# Fitting a minibinder to a DUF427 domain-containing protein

How can a small protein cover a surface where oily and charged groups sit side by side? This site on a DUF427 domain-containing protein from Alphaproteobacteria mixes aromatic rings with acids and bases. A binder has to bury nonpolar surface without stranding polar groups away from water.

Target sequence: MNKSDNIKIVIEQANWGVSVSFNGQVIADTTQAILYYEGERAAVYYFPRSDVRMDLCNKTMHKTQCRHKGEASYWDITVGKKYLENALWSYEEPIESASKIKGYIAFYMDKLGTTYIENR

Starting 64-residue minibinder: MRPRKAVFLGDLHAFEALDGRYFVHVALPGAPDDPENRWSDPIEITRAEFRRIVRAARRALRAQ

Backbone model:
Amino acid sequence: MNKSDNIKIVIEQANWGVSVSFNGQVIADTTQAILYYEGERAAVYYFPRSDVRMDLCNKTMHKTQCRHKGEASYWDITVGKKYLENALWSYEEPIESASKIKGYIAFYMDKLGTTYIENR
Amino acid sequence: MRPRKAVFLGDLHAFEALDGRYFVHVALPGAPDDPENRWSDPIEITRAEFRRIVRAARRALRAQ
């Protein structure tokens, strides 16, 4: 048994507005984000797919596996001349314990550079 | 840790926790394959430091 088996996982509704910008473009904006966090690790904001500019994104072949959520699919994003490979992920068929975030989109915030989520 | 007010600025994730304390996570170099493991443990900061990060993030957004 390793330490990850004892980590408290929280999945809960963010009850405020959050937005993400990339290269001067708002690429996501919602009041219905879901927060995912494990213990004291950084919270990840999961956005409803309908609130994300998926028209700026292309799905890639990249996949990762998470013991707690299942397989993540990835998208690149292009805004103007700026391109980021595999900058978004989503669990399209998550395991049961992560079913609340099925199909939601998360962002590599550090790869986006200057981004902003403010509790509004 | 549950954030109440958060901003992302480059490799910084700064937030106010529910108990009123302020923290920052720093992006880890050589980002791991697991997206949930991209950030340091939380580092407590002052309210003044948090506000400076928020102002810097707002300035950076306006410059985009």

Every structure and binding outcome here is computed, not measured. Each candidate mutates the current lead, the best design so far, and is compared with it. Residues belong to the binder unless identified as the target's.

## Candidate 1

Does H25→R with A27→H make a better, worse or equivalent binder? A far worse one is predicted.

In the lead, strand residue H25 rests against target A42 and loop residue A27 against target D110. The variant cannot be placed reliably on the target. Larger side chains may crowd these spots, though neither mutation is tested alone.

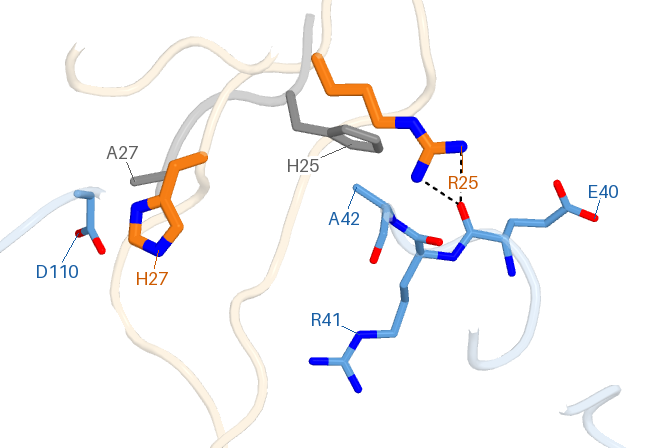
H25→R and A27→H, with old side chains gray, new ones orange, and target E40, R41, A42 and D110 blue. Here and below, any dashes link polar atoms that lie close in one sampled model; some don't hold up in repeat predictions, and the text doesn't count them.

## Candidate 2

Do E36→D and R51→E favor or disfavor binding? They are predicted to disfavor it.

Loop residue E36 hydrogen-bonds to target Y46 and Y91 and forms a salt bridge with target K69. Aspartate keeps target Y46 and K69 and meets target V44, but loses target Y91, probably because it is one carbon shorter. Helix position 51 makes no steady contact either way.

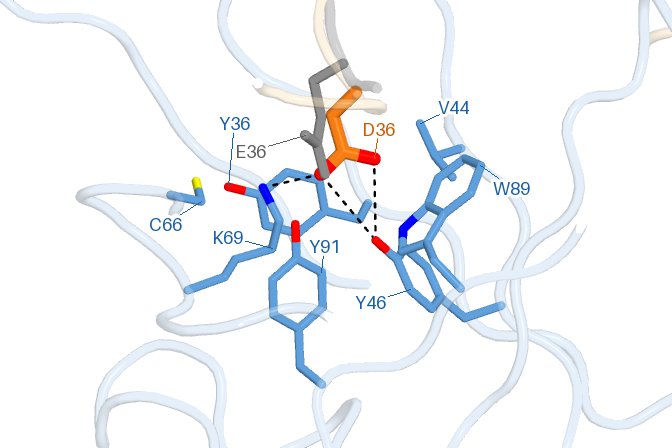
E36→D near target V44, Y46, K69 and Y91.

## Candidate 3

Where does E36→V with A60→T land relative to the current lead? Far below it in predicted binding.

No dependable complex emerges. Valine lacks the carboxylate that E36 offers the target's tyrosines and lysine, a plausible cause. Threonine also adds bulk where the helix meets target T114.

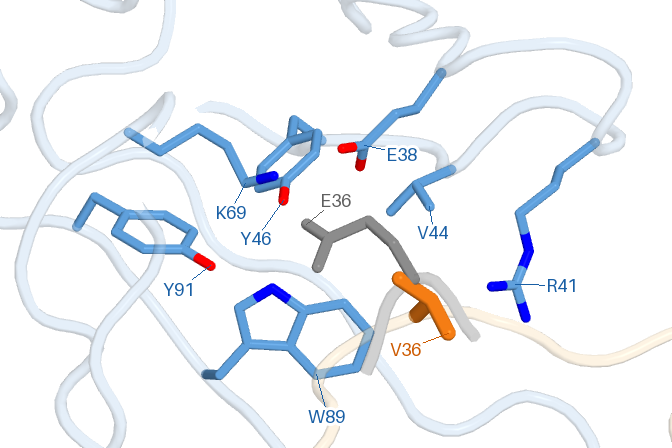
E36→V near target Y46, K69 and Y91.

## Candidate 4

Are G10→K and R38→Y likely to hurt the interaction? Yes, the prediction is weaker binding.

Tyrosine at loop position 38 still lies against target Y108 and D110 but gives up arginine's salt bridge to the latter. Loop position 10 loses its backbone hydrogen bond to target G113, and the lysine only grazes target D110. Either loss could matter.

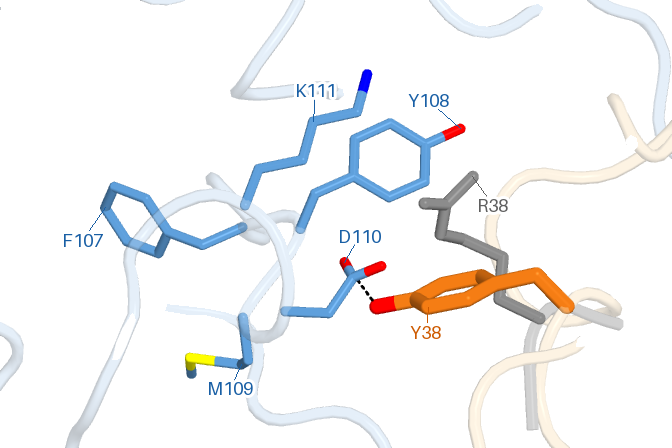
R38→Y near target Y108, D110 and K111.

## Candidate 5

Should you expect R38→L and W39→Y to leave binding intact or change it? Expect a large change for the worse.

The variant has no trustworthy bound arrangement. Leucine cannot pair with target D110 as arginine does, and tyrosine offers less surface than the tryptophan covering target A42 and D110. Weakening adjacent loop contacts together may be too costly.

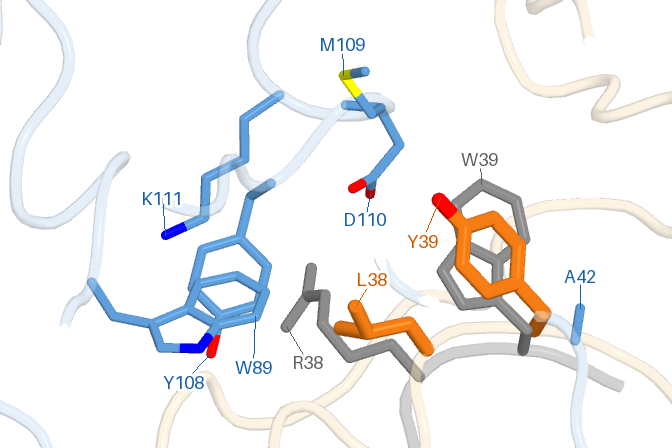
R38→L and W39→Y near target A42, Y108 and D110.

## Candidate 6

Is a binder with R4→I and L61→S better, worse or equivalent? Far worse, by prediction.

In the lead, R4 in the first strand makes a backbone hydrogen bond to target N119, and L61 in the helix leans on target Y116. The variant's placement is uncertain. Small, polar serine probably covers that ring poorly, although isoleucine may also contribute.

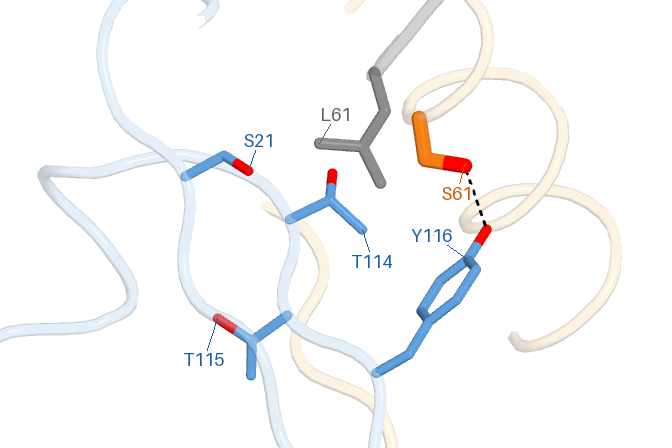
L61→S near target T114, T115 and Y116.

## Candidate 7

Do L9→V and P35→L favor or disfavor binding? They do neither in the prediction, and are not kept.

Strand position 9 only skims the target either way. Loop residue P35 nestles against target W89 and Y108, whereas leucine merely brushes the latter. New contacts elsewhere, including F8 with target Y45, may offset the loss.

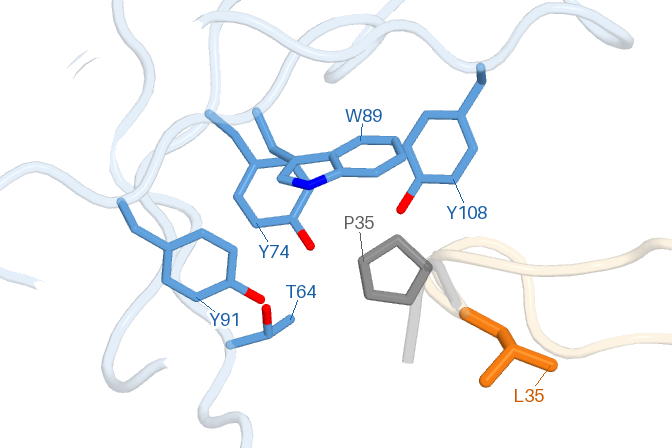
P35→L near target Y74, W89 and Y108.

## Candidate 8

Where does E36→L with R38→Q fall against the current lead? Its predicted binding falls far below.

No reliable complex is found. Both mutations neutralize loop residues that form salt bridges, E36 with target K69 and R38 with target D110. Every replacement of E36 has accompanied a decline, suggesting that its charge and reach matter, though none is tested alone.

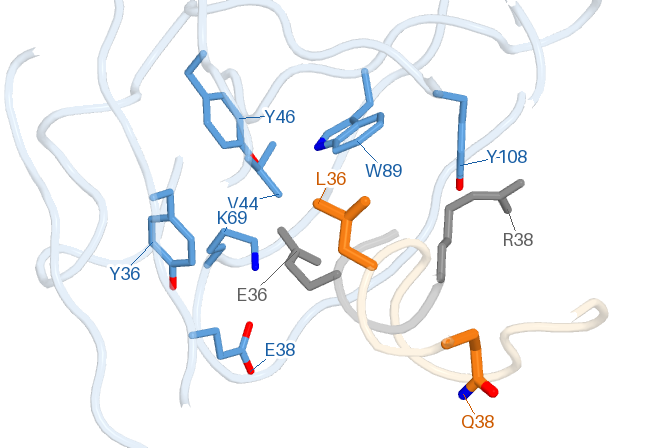
E36→L and R38→Q near target Y46, K69 and Y108.

## Candidate 9

Are P3→I and A6→S likely to hurt the interaction? No, they are predicted to help, and both enter the current lead.

Loop residue P3 touches target L35 and A43. Isoleucine keeps target L35, reaches target Y45 and makes a backbone hydrogen bond to target Y37, plausibly through the amide hydrogen that proline lacks. On the first strand, A6 makes only glancing contact, while serine hydrogen-bonds to target Y45 and sits against target I117. Either mutation could supply the gain.

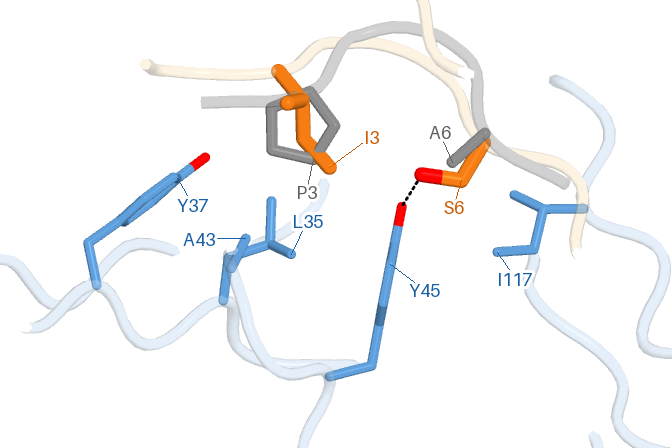
P3→I and A6→S near target L35, Y37, Y45 and I117.

## Candidate 10

Should you expect R38→H and S40→T to preserve binding or change it? Expect a change for the worse.

In the new lead, neither loop residue holds the target steadily. Histidine just brushes target R41, and threonine gains no lasting partner. L9 loses contact with target T114, but the local contacts do not explain the decline.

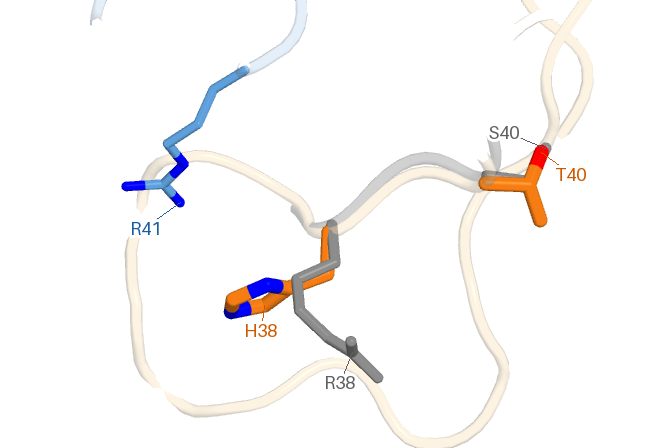
R38→H and S40→T near target R41.

## Candidate 11

Does P35→L with R58→Y give a better, worse or equivalent binder? A worse one is predicted.

Leucine gives up proline's contacts with target Y74 and W89 and its backbone hydrogen bond to target Y108. In the helix, R58 hydrogen-bonds to target Y116 and pairs with target E118, whereas tyrosine rests on target I117. P35→L was tolerated earlier, which points toward R58→Y, although the lead was different then.

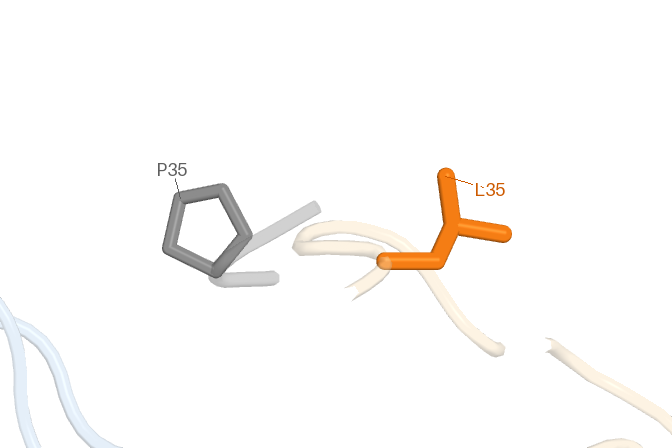
P35→L, with the old binder laid onto the new pose and no target residue close enough to draw.

## Candidate 12

Do D33→H and W39→K favor or disfavor binding? They strongly disfavor it in the prediction.

The variant finds no convincing placement. Loop residue D33 has no steady partner in the lead, while W39 covers target A42. Losing that broad ring may be responsible, consistent with the earlier decline involving W39→Y.

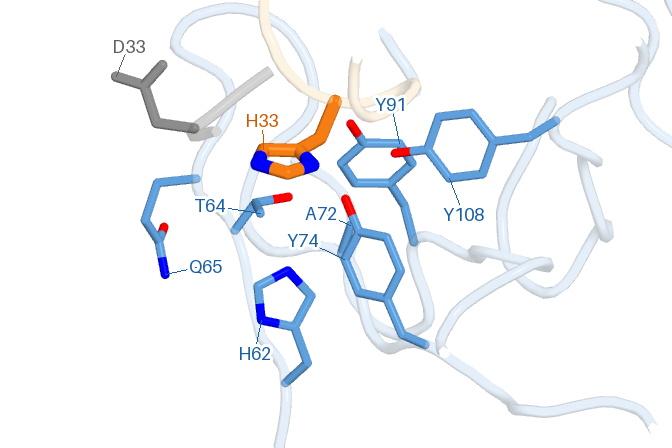
D33→H, with the variant laid onto the earlier design's pose, near target H62, Y74 and Y108.

## Candidate 13

Where does K5→Y with D34→Q stand relative to the current lead? Far below it in computed binding.

Strand residue K5 only skirts the target around its W16 and N119, while loop residue D34 forms a salt bridge with target R41. Neutral glutamine cannot keep that pairing, and tyrosine may crowd the strand. Without a reliable complex, both remain guesses.

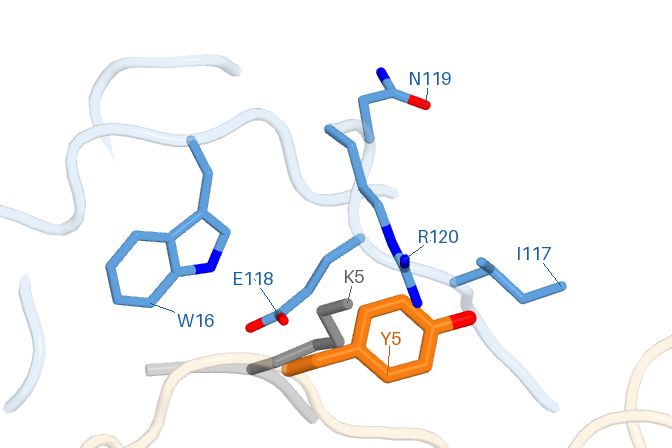
K5→Y near target W16, I117 and N119.

## Candidate 14

Are V7→Y and R58→W likely to hurt the interaction? Yes, predicted binding drops sharply.

Both new rings, one from the strand and one from the helix, lie against target Y116. However, R58's hydrogen bond and salt bridge disappear, and F8 and L9 lose target T115 and T114, respectively. The added bulk may displace neighboring contacts.

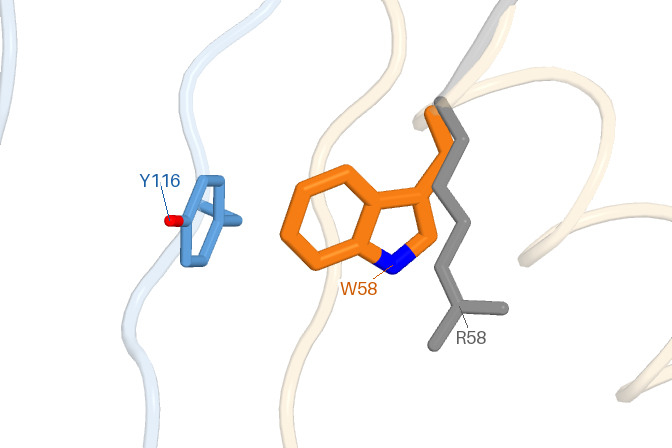
R58→W beside target Y116, with the old binder laid onto the new pose.

## Candidate 15

Should you expect A27→K and L61→P to leave binding intact? No, expect it to become much worse.

Lysine might seem suited to target D110, which A27 touches, but no credible complex emerges. Proline disrupts helices and removes the leucine that meets target T114 and Y116. That could explain the decline, as could crowding at position 27.

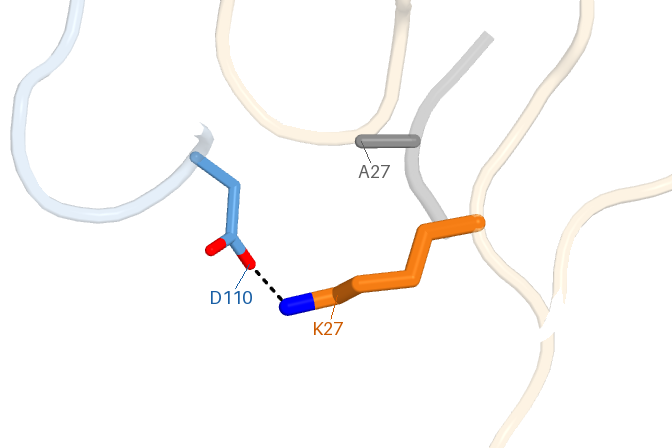
A27→K beside target D110.

## Candidate 16

Is a binder with F8→I and P35→K better, worse or equivalent? Far worse, the prediction says.

Strand residue F8 fits among target Y45, M109, T115 and I117, and P35 faces aromatic rings. The variant's bound position is unresolved. Isoleucine, which branches next to the backbone, may fit awkwardly, or lysine's charge may be costly to bury.

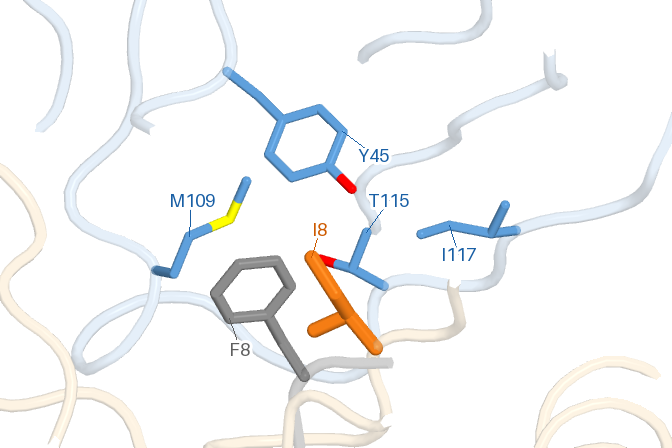
F8→I among target Y45, M109, T115 and I117.

## Candidate 17

Do H13→F and G30→D favor or disfavor binding? They are predicted to favor it, and both join the current lead.

H13, on the second strand, has no steady partner, but phenylalanine settles against target A42, a natural match of nonpolar groups. Elsewhere, H25 regains target A42 and D33 hydrogen-bonds to target Y108. Loop position 30 holds no lasting contact either way, yet replacing flexible glycine could reshape the loop, so the credit stays undivided.

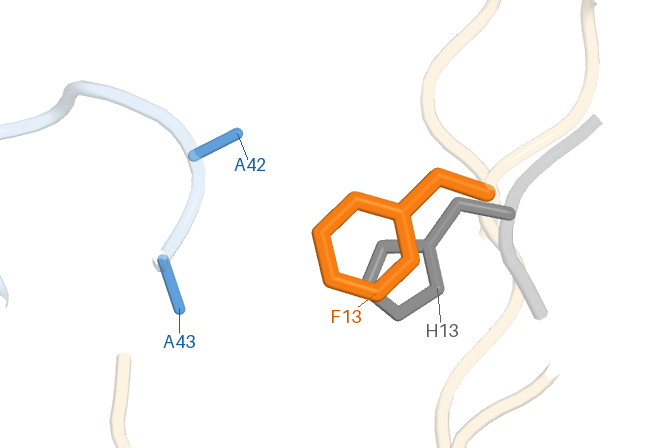
H13→F near target A42 and A43.

## Candidate 18

Where does F8→L with P35→W land relative to the current lead? About level in predicted binding, so neither is kept.

Of phenylalanine's partners, leucine retains only target M109. Tryptophan trades proline's contacts with target W89 and Y108 for a backbone hydrogen bond to the latter. Gains elsewhere, such as E36 bonding to target W89, may compensate.

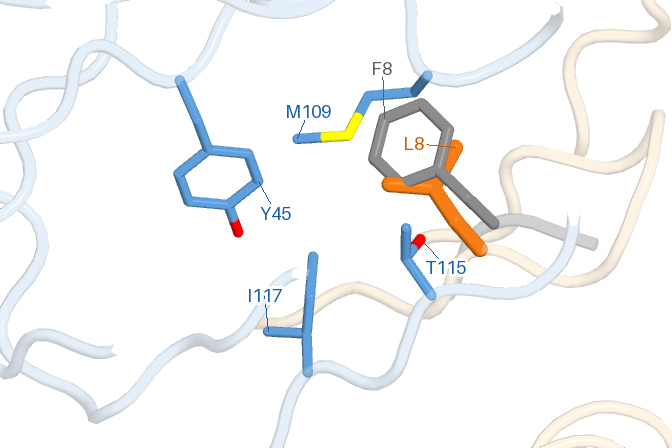
F8→L among target Y45, M109, T115 and I117.

## What this target wants

The best design carries P3→I, A6→S, H13→F and G30→D. It is predicted to bind far better than the start, with a confidently modelled interface.

Final sequence: MRIRKSVFLGDLFAFEALDGRYFVHVALPDAPDDPENRWSDPIEITRAEFRRIVRAARRALRAQ

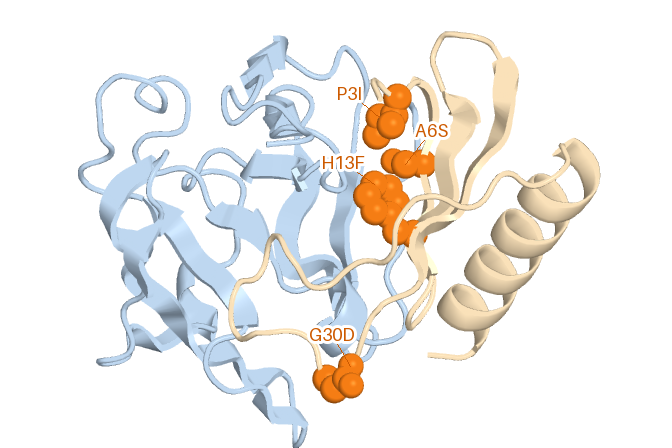
The final complex, with the target pale blue, the binder pale orange, and side chains that differ from the start as orange spheres.

Near the binder's N-terminus, the predictions favor nonpolar isoleucine at position 3 and a small hydrogen-bonding serine at 6, both meeting target Y45. Position 8 suits a hydrophobic side chain against target M109, with leucine tolerated alongside P35→W. Around target A42, they favor the rings of F13, H25 and W39.

In the long loop, they favor glutamate at 36 for target K69 and R41, and arginine at 38 and small alanine at 27 for target D110. Position 35 tolerates several nonpolar shapes in some combinations. On the helix, hydrogen-bonding R58 and nonpolar L61 hold target Y116.

The predictions disfavor candidates that neutralize the loop's salt bridges, replace G10 or W39, crowd target Y116 with rings, or put serine or proline at 61. Because the mutations all come in pairs, each single-position preference remains an inference.